The starting design is a 68-residue minibinder that lays its second and third helices against PncC, the nicotinamide-nucleotide amidohydrolase of Shigella flexneri.

Target sequence: MTDSELMQLSEQVGQALKARGATVTTAESCTGGWVAKVITDIAGSSAWFERGFVTYSNEAKAQMIGVREETLAQHGAVSEPVVVEMAIGALKAARADYAVSISGIAGPDGGSEEKPVGTVWFAFATARGEGITWRECFSGDRDAVRRQATAYALQTLWQQFLQNT

Starting binder: GLHPPSAEQLRMAEEVKSLHEEYRGEFSEEEKEDVELLRRLVRNAPPEFARIVYERFLSILADKLRRR

Co-folded model of the target and the binder:
């Protein structure tokens, strides 16, 4: 997805959030703030995006948004239980209506047979008690993995929660 | 779309409510809103998500009781 396509998607997401009077927050690891950057590319986005969390280390996940140390130790940072806790933690910390969390292995190093480079976990949670998780394995270099994860986060938020309401 | 809660999810959500009531004094006012969100997620999210949330609640409560 190009930068122009990301901006168009972000405008779509923002318009839907604005129409609902709703806010979104983010908990980003491997994307490093790219989701928040794309959200804030839209003028007036402070109306639906007040804050996001760049939780780039395990310590940051625990201290900023309350991911439990036991969960990190037992499952690793790139895992379903961790992204669920990241999404819930961000939702609570930001008092937002929607949260998306992203944790993955952008590479070039850090992969394994079980979790190859390009593995990214996502969680989505809402203040109404909705939740989903996804696991993807993106191809390409570090920049390509991070760009695809950014696009996937916003596209999934749109498709699953915003498109039809 | 949302899936209807399973019987197990309904039991887990009721247990979250019951344990919160039993140990009400262990939760701050802010944490009471947090527990209600966890209960809704346990009830309404997909089974795997709900189980993770339920286990998180139990672990939070266990940590509070250990610190007493």
């Amino acid at each position: 997805m190009t930068d122009s396509e990301l901006m168009q998607l972000s405008e779509q997401v923002g318009q839907a959030l604005k129409a609902r009077g709703a806010t979104v927050t983010t908990a980003e690891s491997c994307t490093g703030g790219w989701v928040a950057k794309v959200i804030t590319d839209i003028a007036g986005s402070s109306a639906w995006f007040e804050r996001g969390f760049v939780t780039y280390s395990n310590e940051a996940k625990a201290q900023m948004i309350g991911v439990r140390e036991e969960t990190l130790a037992q499952h690793g940072a790139v895992s379903e239980p961790v992204v669920v806790e990241m999404a819930i933690g961000a939702l609570k910390a930001a008092r937002a209506d929607y949260a998306v969390s992203i944790s993955g292995i952008a590479g070039p190093d850090g992969g394994s047979e079980e979790k190859p480079v390009g593995t990214v976990w996502f969680a989505f949670a809402t203040a109404r008690g909705e939740g989903i998780t996804w696991r993807e394995c993106f191809s390409g270099d570090r920049d390509a993995v991070r760009r695809q994860a950014t696009a996937y986060a916003l596209q999934t938020l749109w498709q699953q929660f915003l498109q039809n309401t | 779309g949302l899936h209807p809660p399973s019987a197990e999810q309904l039991r887990m959500a009721e247990e979250v409510k019951s344990l919160h009531e039993e140990y009400r004094g262990e939760f701050s006012e802010e944490e009471k809103e947090d527990v209600e969100l966890l209960r809704r997620l346990v009830r309404n999210a997909p089974p795997e998500f709900a189980r993770i949330v339920y286990e998180r609640f139990l672990s939070i409560l266990a940590d509070k009781l250990r610190r007493r």

In the middle of the interface, the binder's Leu37, Leu38, Leu41, Phe49, Ile52 and Val53 cover a patch formed by the target's helical Val84, Ile88 and Leu91 and the strand from Gly129 to Thr133. Around it, the binder's Glu33, Asp34, Arg56 and Asp63 form salt bridges with the target's Arg95, Lys92, Glu85 and Arg68, respectively. All structures and binding effects here come from computation, with nothing measured experimentally. Each variant is built on the baseline, the best design up to that point.

## Variant 1: position 2

Q: What happens with lysine in place of Leu2, in the binder's opening loop?

A: The change is predicted to strengthen binding slightly, and it enters the baseline. Leucine rests against the target's Glu130, whereas lysine finds no lasting partner, and the binder's Leu41 now meets Glu130. A positive charge near that acid may help, but no salt bridge appears to support the idea.

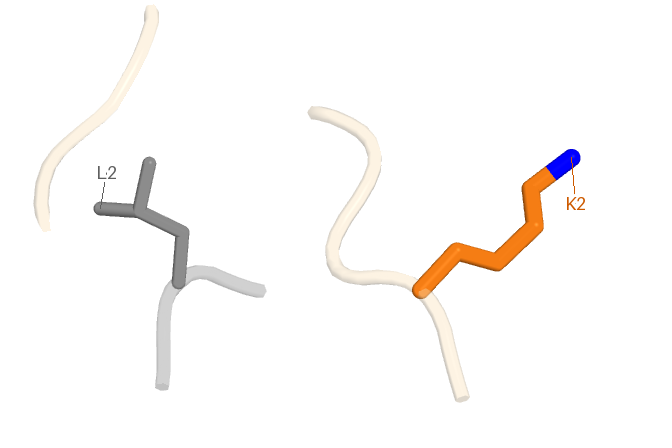
Lysine (orange) in place of Leu2 (gray), with the old binder laid onto the new pose and no target residue (blue elsewhere) near enough to draw. Only one of the repeated predictions is pictured each time, with dashes for its possible hydrogen bonds; only those that persist from model to model count as bonds in the text.

## Variant 2: position 63

Q: How does glutamate in place of Asp63, on the binder's third helix, fare?

A: It is predicted to be tolerated, without gain, so the baseline stands. Aspartate pairs with the target's Arg68 but also lies near its negative Glu70. The longer glutamate engages neither, so losing an attraction and a repulsion together may even out.

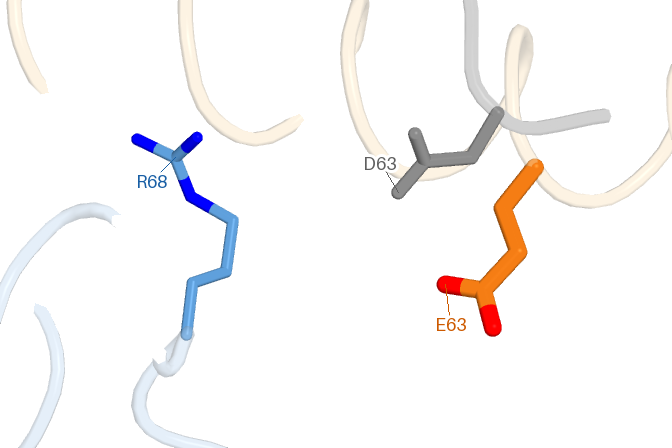
Glutamate in place of Asp63, shown with the target's Arg68.

## Variant 3: position 56

Q: On the same helix, what does serine in place of Arg56 do?

A: This variant is a slightly better predicted binder, and Ser56 is carried forward. Arginine bridges to the target's Glu85 and hydrogen-bonds to its Gly66 backbone, while serine only grazes Arg68 and Ile88. Those losses do not explain an improvement. Removing a bulky positive group near the target's Arg68 may help, as may a new contact between the binder's Pro46 and the target's Gly131.

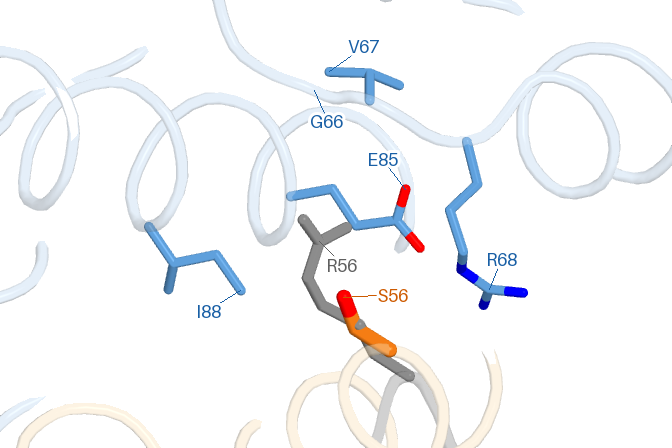
Serine in place of Arg56, with the target's Gly66, Arg68, Glu85 and Ile88.

## Variant 4: positions 44 and 46

Q: What follows from tyrosine in place of Asn44, on the binder's second helix, with threonine in place of Pro46 in the next loop?

A: Predicted binding is essentially unchanged, and neither is kept. Tyrosine settles against the target's Gly129, which asparagine only brushes. Threonine replaces proline's packing on the target's Gly131 with hydrogen bonds to its backbone, and reaches Ile132. Other contacts form too, but the binder's Glu33 loses its salt bridge to the target's Arg95, perhaps offsetting the gains.

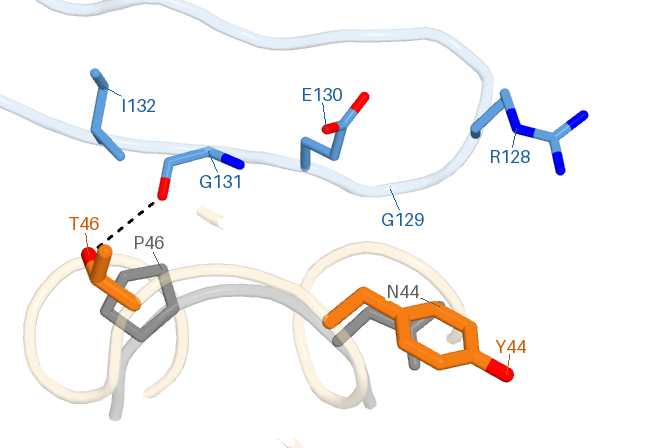
Tyrosine in place of Asn44 and threonine in place of Pro46, beside target residues Arg128 to Ile132.

## Variant 5: positions 37 and 56

Q: Suppose the binder has methionine in place of Leu37, on the second helix, and lysine in place of Ser56. What results?

A: The pair is predicted to be slightly advantageous, and both join the baseline. Methionine keeps leucine's contact with the target's Leu91 but not with Ala127. Lysine reaches farther than serine, restoring the hydrogen bond to the target's Gly66 backbone and lying against Arg68 and Ile88. That reach is a plausible benefit, though neither change is tested alone.

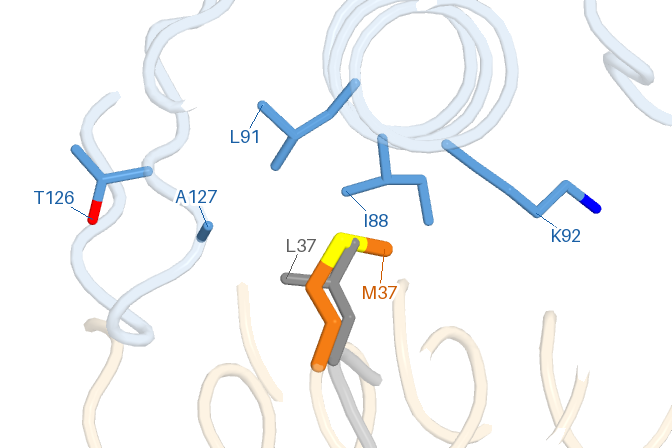
Methionine in place of Leu37, with the target's Ile88, Leu91, Lys92 and Ala127.

## Variant 6: position 34

Q: What is the effect of glutamate in place of Asp34, on the binder's second helix?

A: The variant is about as good a predicted binder as the baseline, which keeps Asp34. Both acids lean on the target's Lys92, but the salt bridge moves from its Arg95 to Lys92, and the binder's Glu30 also loses its bridge to Arg95. This basic patch seems to accept more than one pairing.

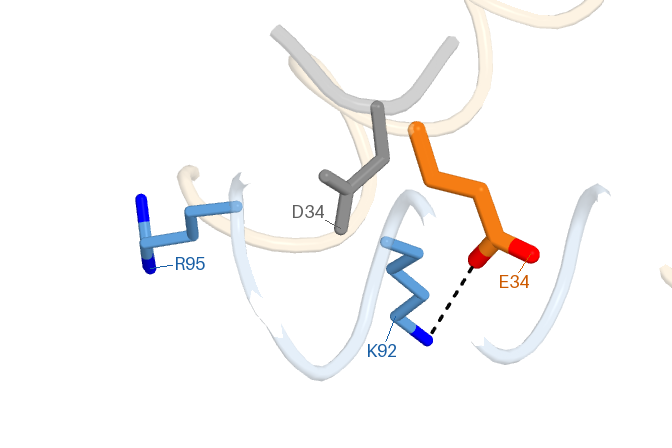
Glutamate in place of Asp34, near the target's Lys92 and Arg95.

## Variant 7: position 40

Q: Farther along that helix, how does alanine in place of Arg40 turn out?

A: It is predicted to be tolerated but no better, and Arg40 stays. Arginine hydrogen-bonds to the backbone of the target's Ala127 and lies along Arg128, whereas alanine hardly reaches the surface. Those contacts apparently contribute little, perhaps because water can satisfy the backbone equally well.

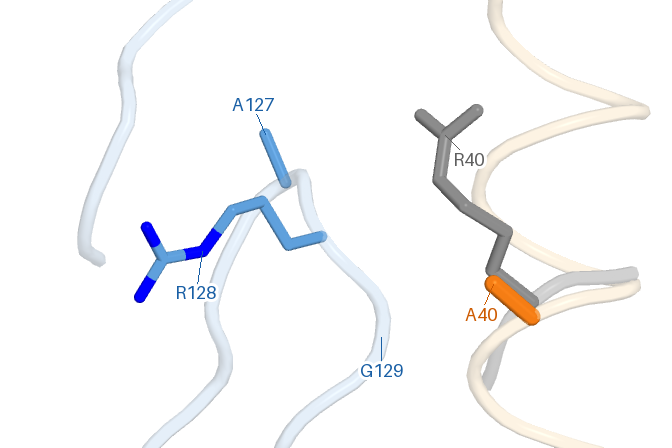
Alanine in place of Arg40, with the target's Ala127, Arg128 and Gly129.

## Variant 8: positions 41 and 59

Q: What comes of phenylalanine in place of Leu41, on the binder's second helix, with glutamate in place of Ser59, on the third?

A: Together they are predicted to weaken binding, and the baseline holds. Leucine touches only the target's Gly129, while the ring adds Ile88, Leu91, Ala125 and Glu130. Glutamate turns serine's hydrogen bond with the target's Arg68 into a salt bridge but approaches the like-charged Glu70. The binder's Glu30 and Asp34 also switch from the target's Arg95 to Lys92. The repulsion or the rearrangement may outweigh the added packing, but the two changes cannot be separated.

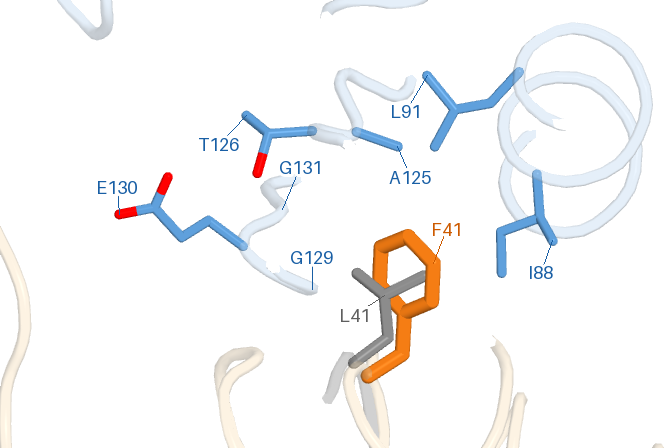
Phenylalanine in place of Leu41, among the target's Ile88, Leu91, Ala125, Gly129 and Glu130.

## Variant 9: positions 1 and 34

Q: How does the binder respond to phenylalanine in place of Gly1, at its tip, plus glutamate in place of Asp34?

A: The combination is predicted to leave binding much the same, so neither is adopted. Glycine has no stable contact, whereas the ring finds the target's Ile132, Gln160 and Phe161. Glu34 again pairs with the target's Lys92 instead of Arg95. Pinning down a flexible chain end may cost about as much as the new packing returns.

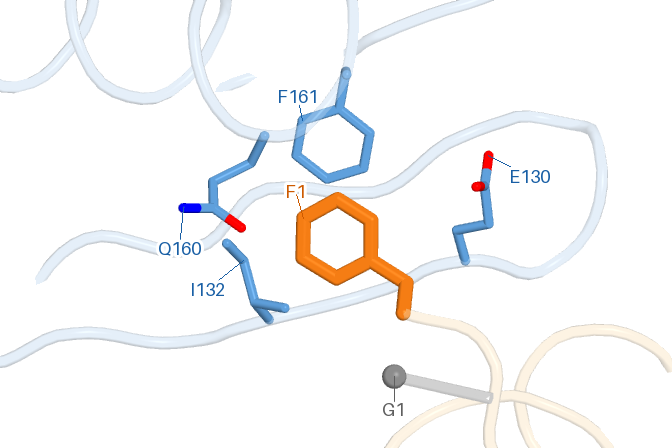
Phenylalanine in place of Gly1, with the target's Glu130, Ile132, Gln160 and Phe161.

## Variant 10: positions 41 and 56

Q: What if the binder combines phenylalanine in place of Leu41 with serine in place of Lys56?

A: The result is a poorer predicted binder and is set aside. The ring makes the same broad contacts as in variant 8. Serine gives up lysine's hydrogen bond to the target's Gly66 and its packing on Arg68 and Ile88. That loss may matter here, although serine edges out arginine in variant 3, so a long side chain is not always preferable.

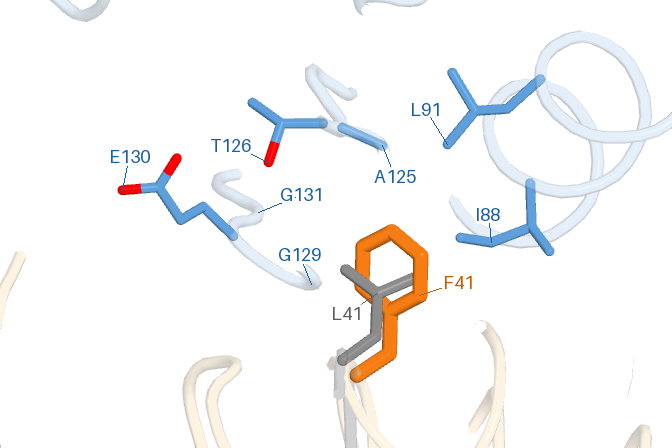
Phenylalanine in place of Leu41, facing the target's Ile88, Leu91, Ala125 and Gly129.

## Variant 11: position 30

Q: What does tryptophan in place of Glu30 do on the binder's second helix?

A: The prediction is that it is probably damaging, and Glu30 remains. Glutamate lies against the target's Arg95 and forms a salt bridge with it, while tryptophan makes only glancing contact. The large ring seems ill suited to this charged edge.

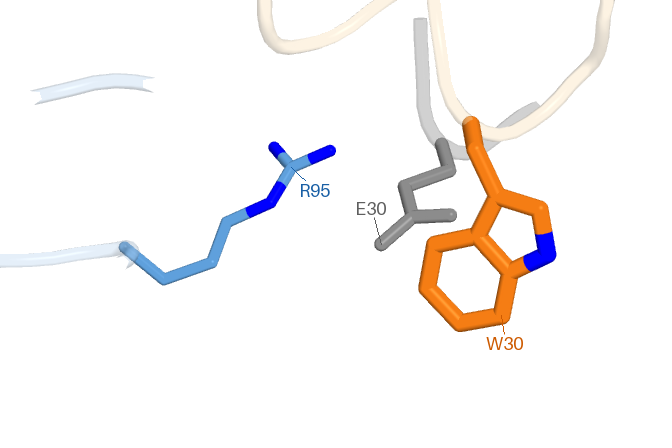
Tryptophan in place of Glu30, with the target's Arg95.

## Variant 12: position 29

Q: One residue earlier, what about aspartate in place of Glu29?

A: The change is predicted to be neutral and is not retained. Neither acid holds a contact with the target, and the charge is the same, which likely explains the indifference. A new salt bridge between the binder's Glu55 and the target's Arg68 brings no evident benefit.

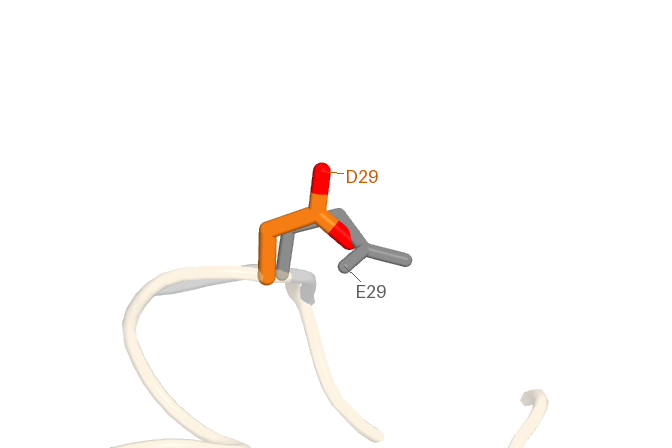
Aspartate in place of Glu29, with no target residue close enough to show.

## Variant 13: position 30

Q: How does glutamine in place of the binder's Glu30 compare with the baseline?

A: It is predicted to be tolerated, with no advantage, and the baseline is unchanged. Glutamine loses the salt bridge but still rests against the target's Arg95. Set beside the tryptophan result, this suggests that a slim polar side chain matters more here than the charge itself.

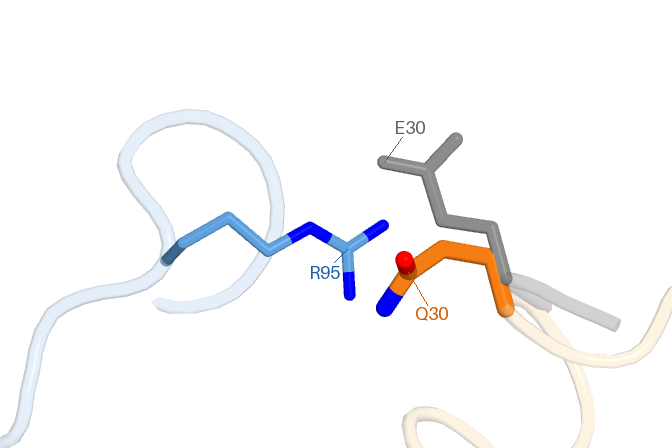
Glutamine in place of Glu30, beside the target's Arg95.

## Variant 14: positions 41 and 60

Q: What happens when phenylalanine in place of Leu41 comes with aspartate in place of Ile60, on the binder's third helix?

A: The pair is predicted to strengthen binding and becomes the baseline. The ring again spans the target's Ile88, Leu91, Ala125, Gly129 and Glu130, where leucine meets only Gly129. Ile60 has no steady partner, and aspartate just skims the target's Arg68 and Lys92, whose positive charges may attract it from a distance. The ring makes the same contacts in two poorer variants, so its packing alone cannot explain the outcome, and the accompanying change appears to matter.

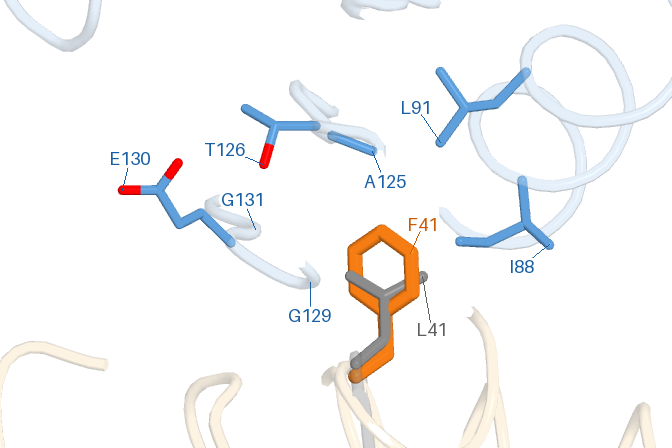
Phenylalanine in place of Leu41, shown with the target's Ile88, Leu91, Ala125, Gly129 and Glu130.

## The resulting design

Variant 14 is the best overall and a far better predicted binder than the start, with a confidently modelled interface. It carries Lys2, Met37, Phe41, Lys56 and Asp60.

Final binder: GKHPPSAEQLRMAEEVKSLHEEYRGEFSEEEKEDVEMLRRFVRNAPPEFARIVYEKFLSDLADKLRRR

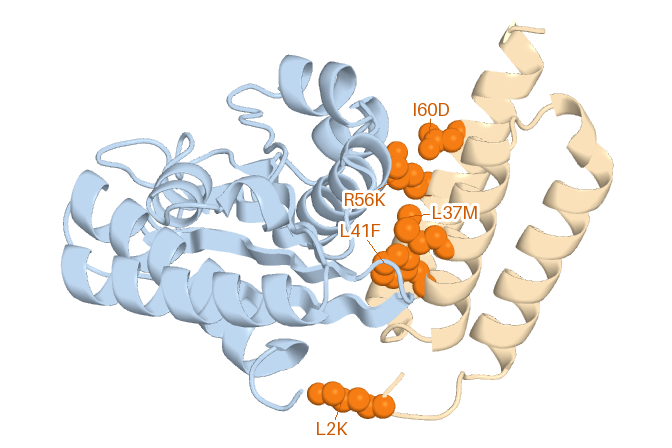
The whole final complex, with the target pale blue, the binder pale orange and side chains that differ from the start as orange spheres.

The predictions favor a hydrophobic centre, with the binder's Met37, Phe41, Phe49, Ile52 and Val53 covering the target's Val84, Ile88, Leu91 and neighbouring strands. Phe41 is favored only in the variant that also has Asp60 and retains Lys56 and Ser59. At binder position 56, lysine reaching the target's Gly66 backbone does well alongside Met37, while arginine ranks slightly below serine.

At the rim, the favored design has acids at binder positions 30, 33 and 34 facing the target's Lys92 and Arg95, though glutamine serves equally at 30. Extra contacts from binder positions 1, 44 and 46 bring no predicted gain in the combinations tried, and Arg40 appears dispensable. The predictions argue against pairing Phe41 with Ser56 or with Glu59, which sits near the target's Glu70, and probably against a bulky aromatic at position 30.